User: A glutamate on a surface loop, with helices on either side, marks this site on the FAD assembly factor SdhE from Hyphomicrobiales. The binder is an antibody Fv.

Target: MDMESDAHTVRLRRLKFRAWHRGIREMDLIFGRFADARLAELDEADLAAFEVLLDEQDKDVFSWYCGEVPLPPEHDTPFFAKLRAFPVHQM

Starting design: VH: QVQLQQSGSEMARPGASVKLPCKASGDFDLSPSTHWVKQRHGHGPEWIGNISALFGVTNYAEKFKNKVTLTVDRSSRTVYMHLSRLTSEDSAVYYCTRREFGTMNEYWGQGTSLTVSS VL: DILMTQTPLSLPVSLGDQASISCRSSQNLVYSKGYTYLEWYLQRPGQSPKLLIYKVSDRASGVPDRFSGSGSGTDFTLKISRVEAEDLGIYYCFQRSYMPFTFGGGTKLEIK

Co-folded model of the target and the binder:
């Protein structure tokens, strides 16, 4: 029997939805394009880090992503490094 | 090592426009914003605004919104500040500056001295 | 705009003295999640400003530990424990908690 409501599948659908529904266009592109391209290959640590980051306000995340202010230690993760390395502009 | 190259001196007449370059050398990370700072002789610095090279998003101090336009040319790794309708009050040194992600290292251009006179 | 007021305007010292420079903001600088983006710069004659302190108290790379920053809310202090000749120049506080970002008026550290 096909388990479409599999907890992992539901989690990924929610993550992709949250990634594309931000308060500013720049964060839609940064999170959403990353999620479209990489979400299925993230391990548990990366998924958890993504979920924690998605709870932050967009203006804060954008200022960290751009290096305007120091990245908080709780977001200084391998996931954040992957997010910054993703070629969001060339999608 | 990132270095920010600015022109040393620029001359202009009142009413004209000028376009000041800020060119990044070395590895150019498009994520950090480039900020511009005005400093008139004998005065403290003033923040003008910034531009994100990644998306071309700009922010300006209200005082400069109708004076300054910031643009970026990614292929040449150059940010430009366009000043319009020049007056003697625009005579100043203009700095560009950027921060390195992760280290908080901050790089400043050497400044462009703009002189507006007839 | 957030007004940044520095005192004193001029601070004459002898080499080896302790120096203390005050910066007061017209509004509380605490930002999202409790972060305060108050910074200190030194500008030597003929040079661009150089970042000394960020986030109130964190020293930038290569800045000697004789420089220390402190404060919260609206009141901030830069201290230099033993002034050296290379420390002379004009000090500016700067806030980047709220746009437009604003500098203080400056404090000139100079020899008596």
């Amino acid at each position: 029997m096909d388990m479409e409501s599999d907890a992992h599948t539901v989690r990924l659908r929610r993550l992709k939805f949250r990634a594309w529904h931000r308060g500013i266009r720049e964060m839609d592109l940064i999170f959403g394009r990353f999620a479209d391209a990489r979400l299925a290959e993230l391990d548990e640590a990366d998924l958890a880090a993504f979920e924690v980051l998605l709870d932050e306000q967009d203006k804060d995340v954008f200022s960290w992503y751009c290096g305007e202010v120091p990245l908080p230690p709780e977001h200084d993760t391998p996931f954040f490094a992957k997010l910054r390395a993703f070629p969001v502009h060339q999608m | 090592q990132v270095q920010l190259q600015q022109s040393g001196s620029e001359m202009a007449r009142p009413g004209a426009s000028v376009k000041l370059p800020c060119k990044a050398s070395g590895d150019f990370d498009l994520s950090p914003s480039t900020h511009w700072v005005k400093q008139r002789h004998g005065h403290g610095p003033e923040w003008i605004g910034n531009i994100s090279a990644l998306f071309g998003v700009t922010n300006y101090a209200e005082k400069f919104k109708n004076k300054v336009t910031l643009t970026v040319d990614r292929s040449s790794r150059t940010v430009y500040m366009h000043l319009s309708r020049l007056t003697s009050e625009d005579s100043a040194v203009y700095y560009c500056t950027r921060r390195e992600f992760g280290t908080m290292n901050e790089y400043w251009g050497q400044g462009t001295s703009l002189t507006v006179s007839s | 705009d957030i007004l940044m007021t520095q005192t004193p305007l001029s601070l004459p010292v002898s080499l080896g003295d302790q120096a203390s420079i005050s910066c007061r903001s017209s509004q509380n600088l605490v930002y999202s999640k409790g972060y305060t983006y108050l910074e200190w710069y030194l500008q030597r004659p003929g040079q661009s400003p150089k970042l000394l302190i960020y986030k109130v108290s964190d020293r930038a790379s290569g800045v000697p530990d004789r420089f220390s920053g402190s404060g919260s809310g609206t009141d901030f202090t830069l201290k230099i424990s033993r002034v050296e000749a290379e420390d002379l120049g004009i000090y500016y506080c700067f806030q980047r908690s709220y746009m437009p970002f604003t500098f203080g008026g400056g404090t000139k550290l100079e020899i008596k």

How should I read the results?

Advisor: Structures and effects on binding all come from computation, not experiment. Each mutant is compared with the working design, the best so far. Numbering is sequential along each chain, and residues without a heavy-chain or light-chain label, like that glutamate, Glu68, are the target's.

User: Heavy-chain Phe55 lies against Glu26, Leu29, Ile30, Phe62 and Val88, and light-chain Tyr31 against Lys59. Do heavy-chain F55L and light-chain Y31L leave predicted binding better or worse?

Advisor: Neither; it looks about equal. Heavy-chain Leu55 keeps Glu26 and Leu29, while light-chain Leu31 only grazes Asp60. Smaller hydrophobic side chains seem tolerated, but the working design stays.

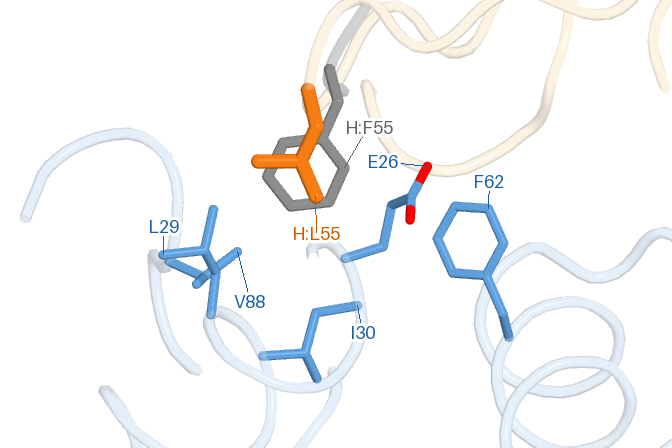
Heavy-chain F55L near Leu29 and Ile30, with the old side chain gray, the new one orange and target residues blue. Here and below, any dashes link polar atoms that lie close in one sampled model; a bond that most other predictions lack is treated as absent in the text.

User: Light-chain Tyr37 touches Val69. My colleague expects light-chain Y37E with Y31E, at the Lys59 contact, to bind more poorly. Is that so?

Advisor: Yes, predicted binding falls sharply. Light-chain Glu31 makes no lasting contact, though light-chain Glu37 touches Val69 and Pro70. Replacing tyrosines with acids probably suits this already acidic surface badly.

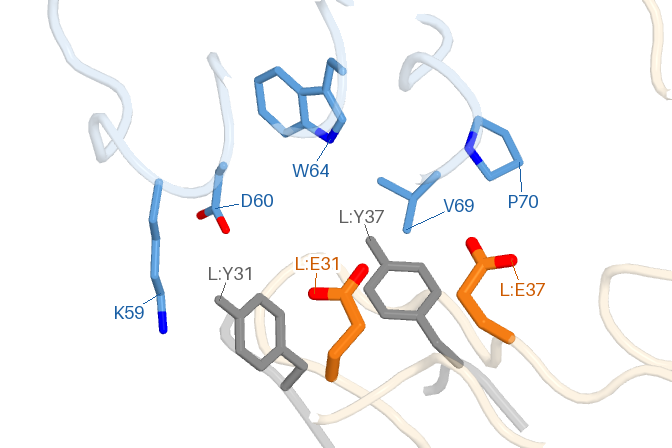
Light-chain Y37E and Y31E with Lys59, Asp60, Val69 and Pro70.

User: Heavy-chain Phe101 rests against Phe80 and Arg84, light-chain Tyr31 meets Lys59, and light-chain Ser32 hydrogen-bonds to Asp60. Say whether heavy-chain F101I with light-chain Y31F and S32P raises predicted binding.

Advisor: It doesn't; it lowers it. Heavy-chain Ile101 trades Phe80 for Cys66, light-chain Phe31 keeps Lys59, and light-chain Pro32 cannot bond to Asp60. Lost aromatic packing or the lost hydrogen bond could be responsible.

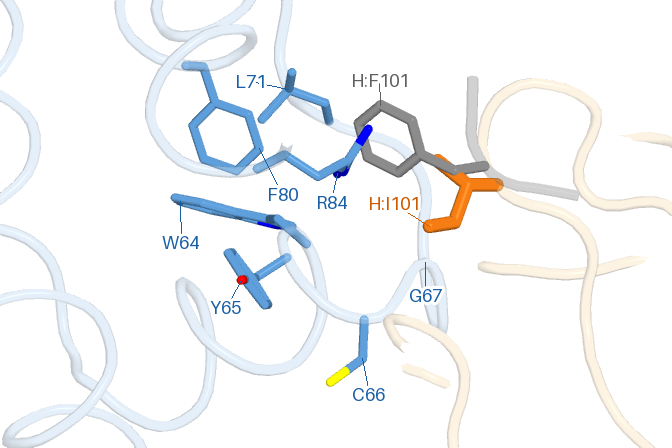
Heavy-chain F101I with Cys66, Phe80 and Arg84.

User: Is light-chain Y37F alone, at the Val69 contact, a predicted improvement or regression?

Advisor: A large regression. The ring still meets Val69, but heavy-chain Arg99 loses its hydrogen bond to the Glu68 backbone, as in the mutant containing light-chain Y37E. The tyrosine hydroxyl may help organize the polar groups around that loop.

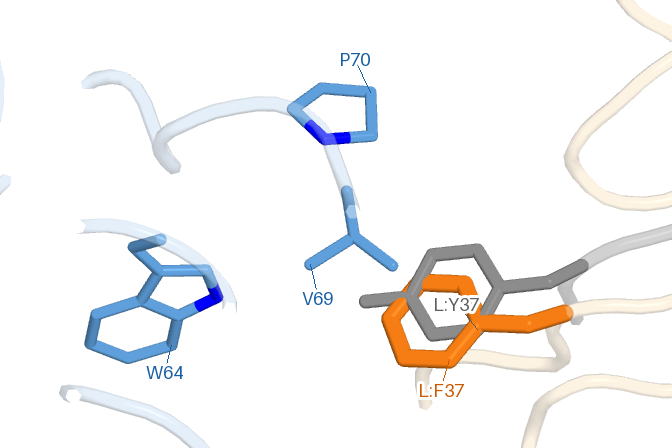
Light-chain Y37F with Trp64, Val69 and Pro70.

User: Heavy-chain Pro32 skims Cys66, and heavy-chain Phe55 covers the Leu29 and Ile30 patch. Does heavy-chain P32F with F55Y make a stronger or weaker predicted binder?

Advisor: A much weaker one, with no reliable binding arrangement to inspect. Extra bulk near Cys66 or a hydroxyl in a greasy patch could be the cause.

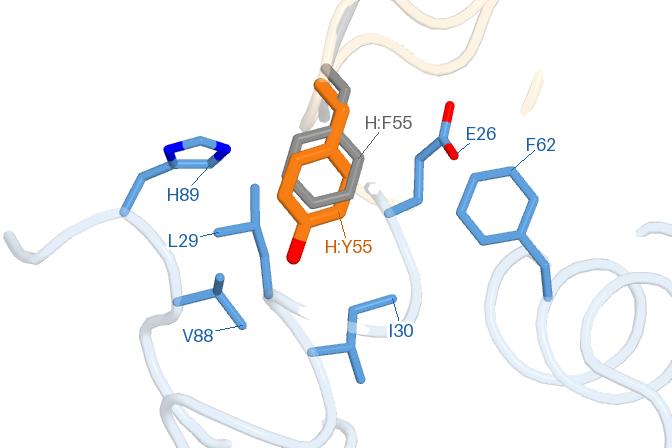
Heavy-chain F55Y with Glu26, Leu29, Ile30 and Phe62.

User: Heavy-chain Ser52 brushes Phe62 and Cys66, heavy-chain Phe101 meets Phe80 and Arg84, and heavy-chain Met104 touches Pro70. Would heavy-chain S52L, F101Y and M104L leave binding unaffected?

Advisor: No, predicted binding drops steeply, and the complex cannot be modelled with confidence. Crowding is plausible, but no single mutation can be blamed.

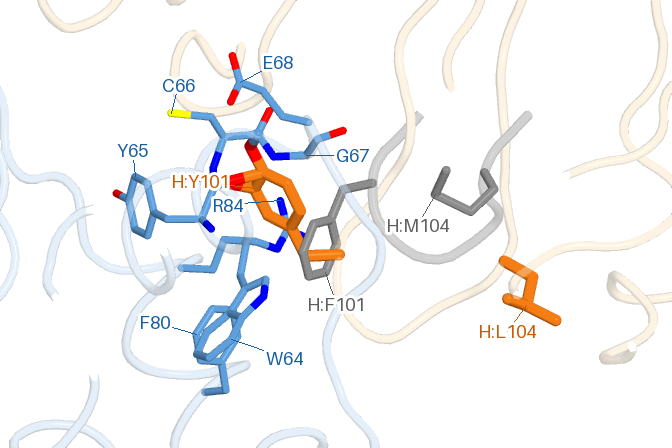
Heavy-chain F101Y and M104L with Gly67, Glu68, Phe80 and Arg84.

User: Heavy-chain Asn50 grazes Glu68, heavy-chain Arg99 bonds to its backbone, and heavy-chain Leu54 contacts Tyr65, Val88 and His89. Do heavy-chain N50A, L54N and R99N make predicted binding better or worse?

Advisor: Worse. Heavy-chain Ala50 loses touch, heavy-chain Asn54 hydrogen-bonds to Tyr65 but leaves Val88, and heavy-chain Asn99 bonds to the Gly67 backbone. The binder shifts and loses polar links to Arg84 and Glu68, which probably outweighs the new bonds.

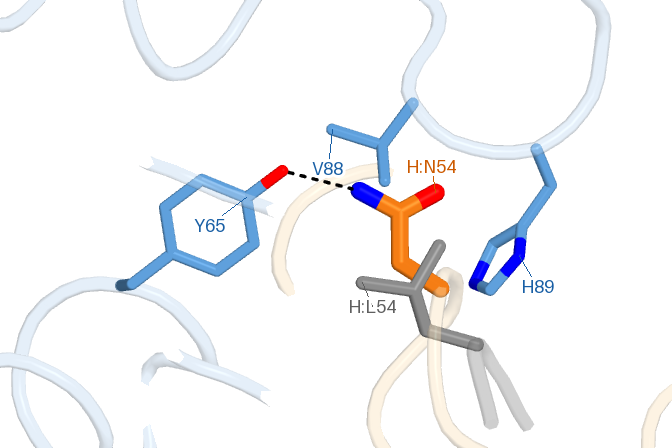
Heavy-chain L54N with Tyr65, Val88 and His89.

User: Heavy-chain Ser31 hydrogen-bonds to Arg84, heavy-chain Val57 touches Glu26, and light-chain Tyr31 meets Lys59. Does heavy-chain S31N and V57T with light-chain Y31Q bind more poorly, as my colleague suspects?

Advisor: No, it is predicted to bind more strongly and becomes the working design. Heavy-chain Asn31 lies against Arg84, heavy-chain Thr57 hydrogen-bonds to Glu26, and light-chain Gln31 skims Asp60. Threonine offers the acid a hydroxyl at roughly valine's size, a plausible but unisolated contribution.

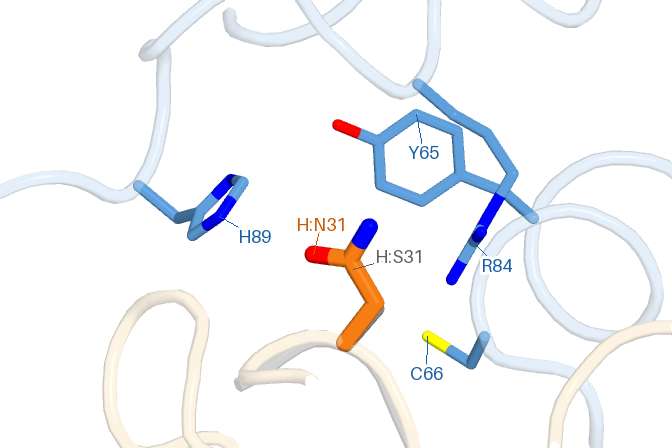
Heavy-chain S31N with Tyr65, Cys66 and Arg84.

User: Heavy-chain Leu30 touches His89, and light-chain Gln31 skims Asp60. Say whether heavy-chain L30Y with the light-chain reversion Q31Y raises predicted binding.

Advisor: It does, and both carry forward. Heavy-chain Tyr30 meets Pro87 and hydrogen-bonds to the His89 backbone, light-chain Tyr31 bonds to Lys59, and heavy-chain Asn31 gains a bond to Tyr65. Any of these could contribute.

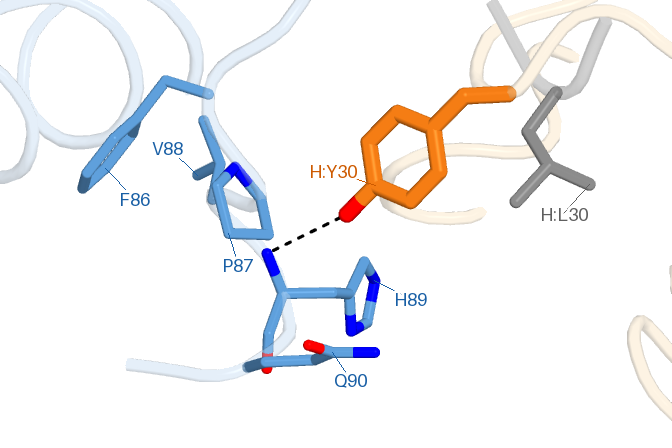
Heavy-chain L30Y with Pro87, Val88 and His89.

User: Heavy-chain Leu54 now contacts Ile30, Tyr65 and His89, and heavy-chain Phe55 covers Glu26, Leu29, Ile30 and Val88. Is heavy-chain L54F with F55N an improvement or a regression?

Advisor: A predicted regression. Heavy-chain Phe54 takes over the hydrophobic patch but leaves Tyr65, while heavy-chain Asn55 keeps only Glu26, with a hydrogen bond. One ring apparently cannot replace a pair of hydrophobic side chains.

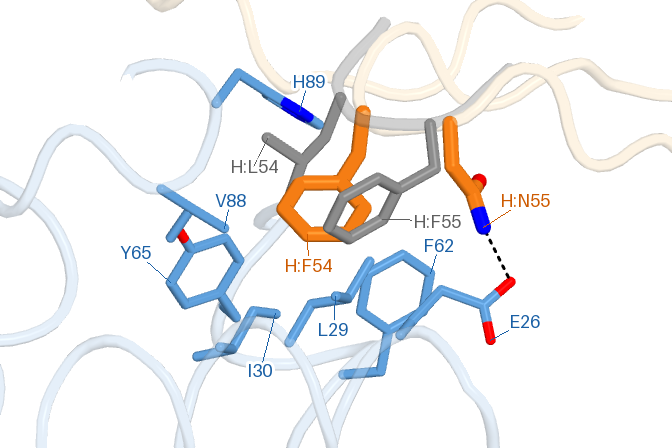
Heavy-chain L54F and F55N with Glu26, Leu29, Ile30 and Tyr65.

User: Heavy-chain Phe101 sits against Gly67, Phe80 and Arg84, and light-chain Tyr35 against Pro72. Does heavy-chain F101Q with light-chain Y35I give a stronger or weaker binder?

Advisor: A far weaker one in the prediction, with no dependable placement on the target. Every mutant replacing heavy-chain Phe101 has fared worse, suggesting that the plain ring matters, though other mutations always came along.

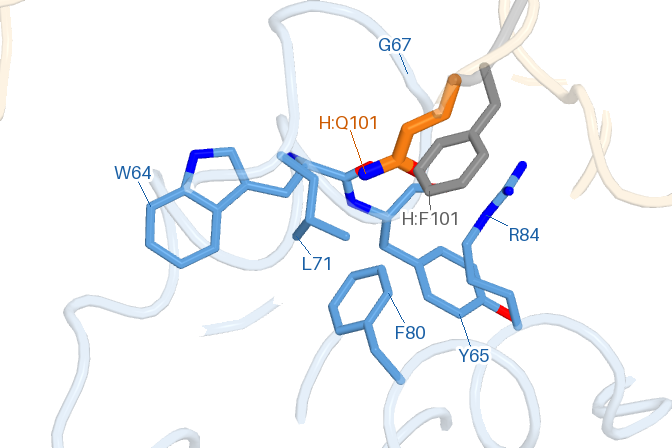
Heavy-chain F101Q with Gly67, Phe80 and Arg84.

User: Heavy-chain Ser33 hydrogen-bonds to Glu68. Would heavy-chain S33L leave binding unaffected?

Advisor: No, predicted binding rises, making this the working design. The leucine gives up that bond and nestles against Phe62, Cys66 and Glu68. Covering this largely nonpolar surface is probably worth more, since Glu68 has other polar partners.

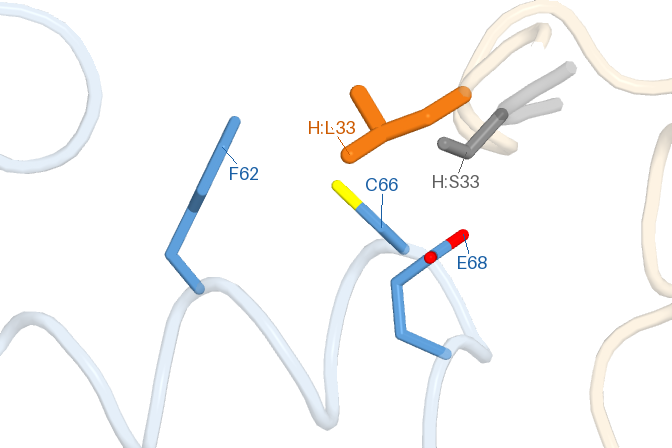
Heavy-chain S33L with Phe62, Cys66 and Glu68.

User: Heavy-chain His35 touches and hydrogen-bonds to Glu68. Tell me whether heavy-chain H35R leaves predicted binding better or worse.

Advisor: Worse. The arginine forms a salt bridge with Glu68, but heavy-chain Asn31 loses Arg84 and heavy-chain Leu54 loses Tyr65. The longer side chain may disturb the fit despite its complementary charge.

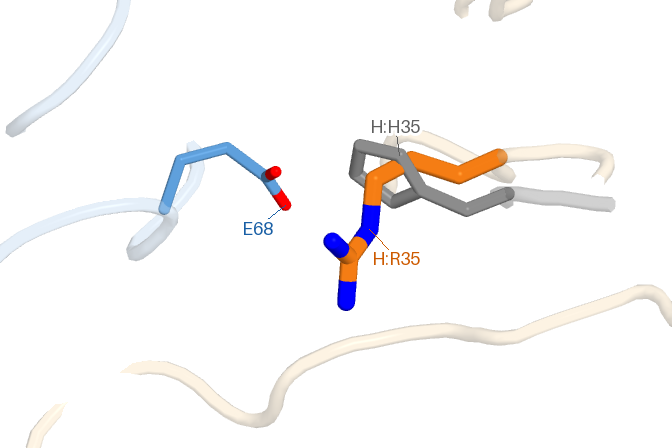
Heavy-chain H35R with Glu68.

User: Heavy-chain Asp29 forms a salt bridge with Arg84, heavy-chain Leu54 contacts Tyr65, Val88 and His89, and light-chain Tyr54 meets Pro70. My colleague thinks heavy-chain D29S and L54I with light-chain Y54W binds more poorly. True?

Advisor: Yes, according to the prediction. The salt bridge disappears and heavy-chain Ile54 loses Tyr65, while light-chain Trp54 keeps Pro70. Either loss might account for the decline.

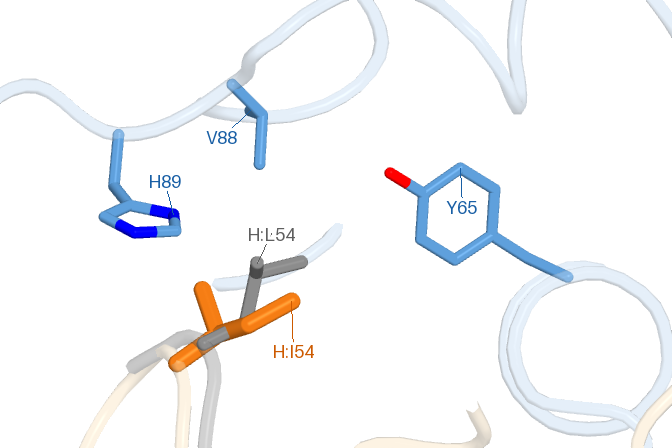
Heavy-chain L54I with Tyr65, Val88 and His89.

User: Heavy-chain Tyr30 now rests against His89. Say whether heavy-chain Y30G raises predicted binding.

Advisor: It doesn't; binding is flat, so the tyrosine stays. The glycine backbone hydrogen-bonds to Arg84, and heavy-chain Asn31 finds Cys66 and Glu68, while heavy-chain Asp29 loses its salt bridge. The loop seems able to compensate by rearranging.

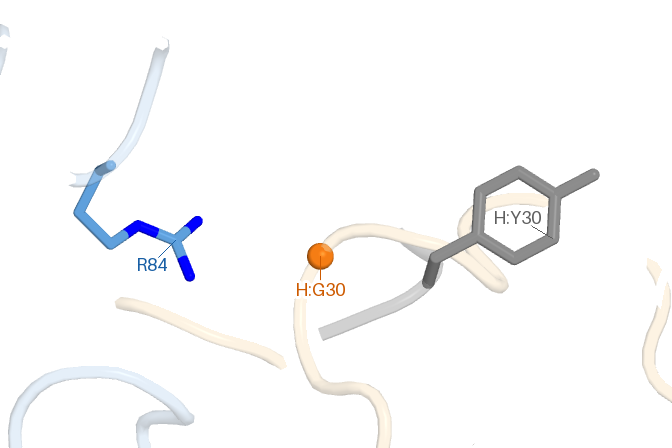
Heavy-chain Y30G near Arg84, with the old binder overlaid on the new pose.

User: Heavy-chain Met104 lies against Val69 and Pro70. Is heavy-chain M104K an improvement or a regression?

Advisor: A predicted regression. The lysine makes no stable target contact. Valine and proline offer its charge no partner, so methionine's nonpolar chain likely suits them better.

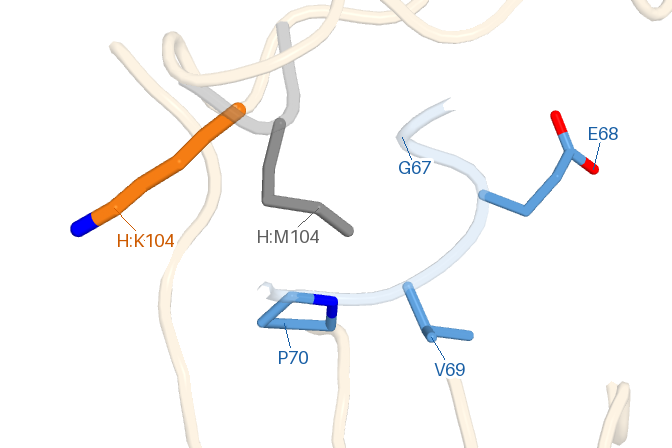
Heavy-chain M104K with Glu68, Val69 and Pro70.

User: Heavy-chain Phe55 contacts Glu26, Leu29 and Ile30, and light-chain Tyr37 touches Val69. Does heavy-chain F55Y with light-chain Y37V make a stronger or weaker predicted binder?

Advisor: A much weaker one. Heavy-chain Tyr55 trades Ile30 for Arg25, while light-chain Val37 still reaches Val69. Losing the light-chain tyrosine may be enough, given Y37F, though the added heavy-chain hydroxyl could also hurt.

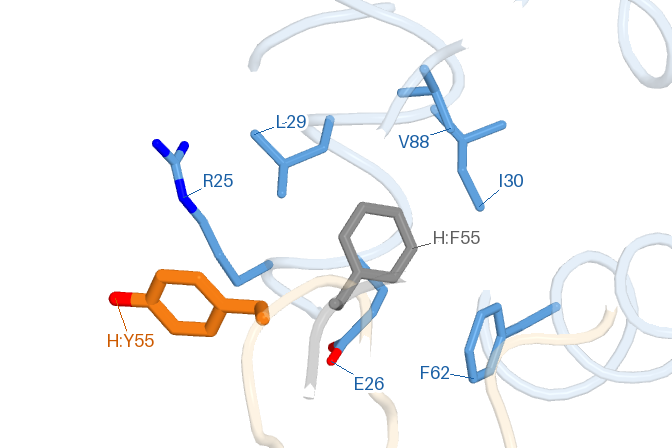
Heavy-chain F55Y with Arg25, Glu26, Leu29 and Ile30.

User: Heavy-chain Pro32 skims Cys66 and Arg84, and light-chain Tyr98 has no regular target contact. Would heavy-chain P32V with light-chain Y98D leave binding unaffected?

Advisor: No, predicted binding rises, and both are kept. Heavy-chain Val32 skims the same residues, light-chain Asp98 just reaches Lys59, and heavy-chain Asn31 regains its bond to Tyr65. Charge attraction or a freer loop might help, but the contacts don't clearly explain the gain.

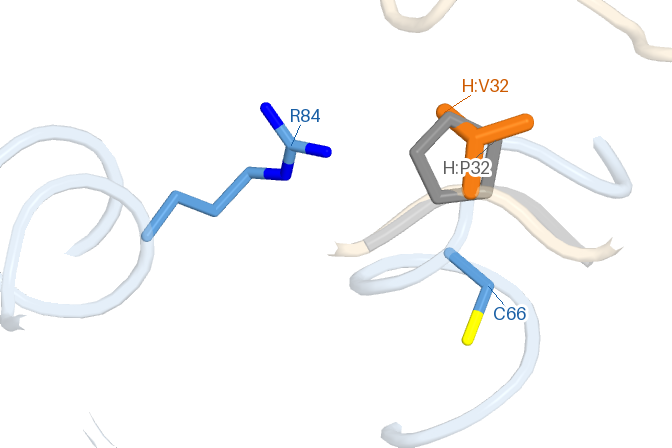
Heavy-chain P32V with Cys66 and Arg84.

User: Which design is best overall?

Advisor: That one, carrying heavy-chain L30Y, S31N, P32V, S33L and V57T with light-chain Y98D. It is predicted to bind far better than the start, with a confidently modelled interface.

Final design: VH: QVQLQQSGSEMARPGASVKLPCKASGDFDYNVLTHWVKQRHGHGPEWIGNISALFGTTNYAEKFKNKVTLTVDRSSRTVYMHLSRLTSEDSAVYYCTRREFGTMNEYWGQGTSLTVSS VL: DILMTQTPLSLPVSLGDQASISCRSSQNLVYSKGYTYLEWYLQRPGQSPKLLIYKVSDRASGVPDRFSGSGSGTDFTLKISRVEAEDLGIYYCFQRSDMPFTFGGGTKLEIK

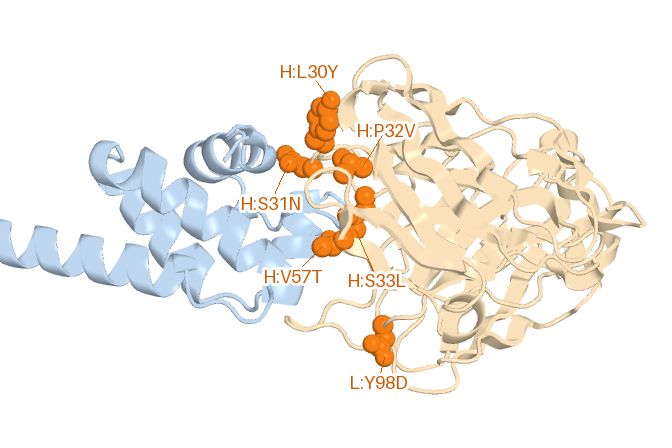
The whole final complex, with the target pale blue, the binder pale orange and side chains differing from the start as orange spheres.

User: What does this target want from a binder?

Advisor: The predictions favor polar partners around Glu68, supplied by heavy-chain His35 and Arg99 and light-chain Arg96, with hydrophobic packing alongside. That means heavy-chain Leu33 against Phe62 and Cys66, heavy-chain Leu54 and Phe55 across Tyr65, Leu29 and Ile30, heavy-chain Phe101 at Phe80, and heavy-chain Met104 with light-chain Tyr37 along Val69 and Pro70.

At the edges, the best design pairs heavy-chain Asp29 and Asn31 with Arg84, heavy-chain Thr57 with Glu26, and light-chain Ser32 and Lys33 with Asp60 and Glu56, though their individual worth is untested. Heavy-chain position 30 and light-chain position 31 look more forgiving.

The predictions argue against removing the light-chain Tyr37 hydroxyl, putting arginine at heavy-chain position 35 or placing lysine at heavy-chain position 104. On less direct evidence, they also disfavor replacing heavy-chain Phe101 and putting polar groups at heavy-chain position 55.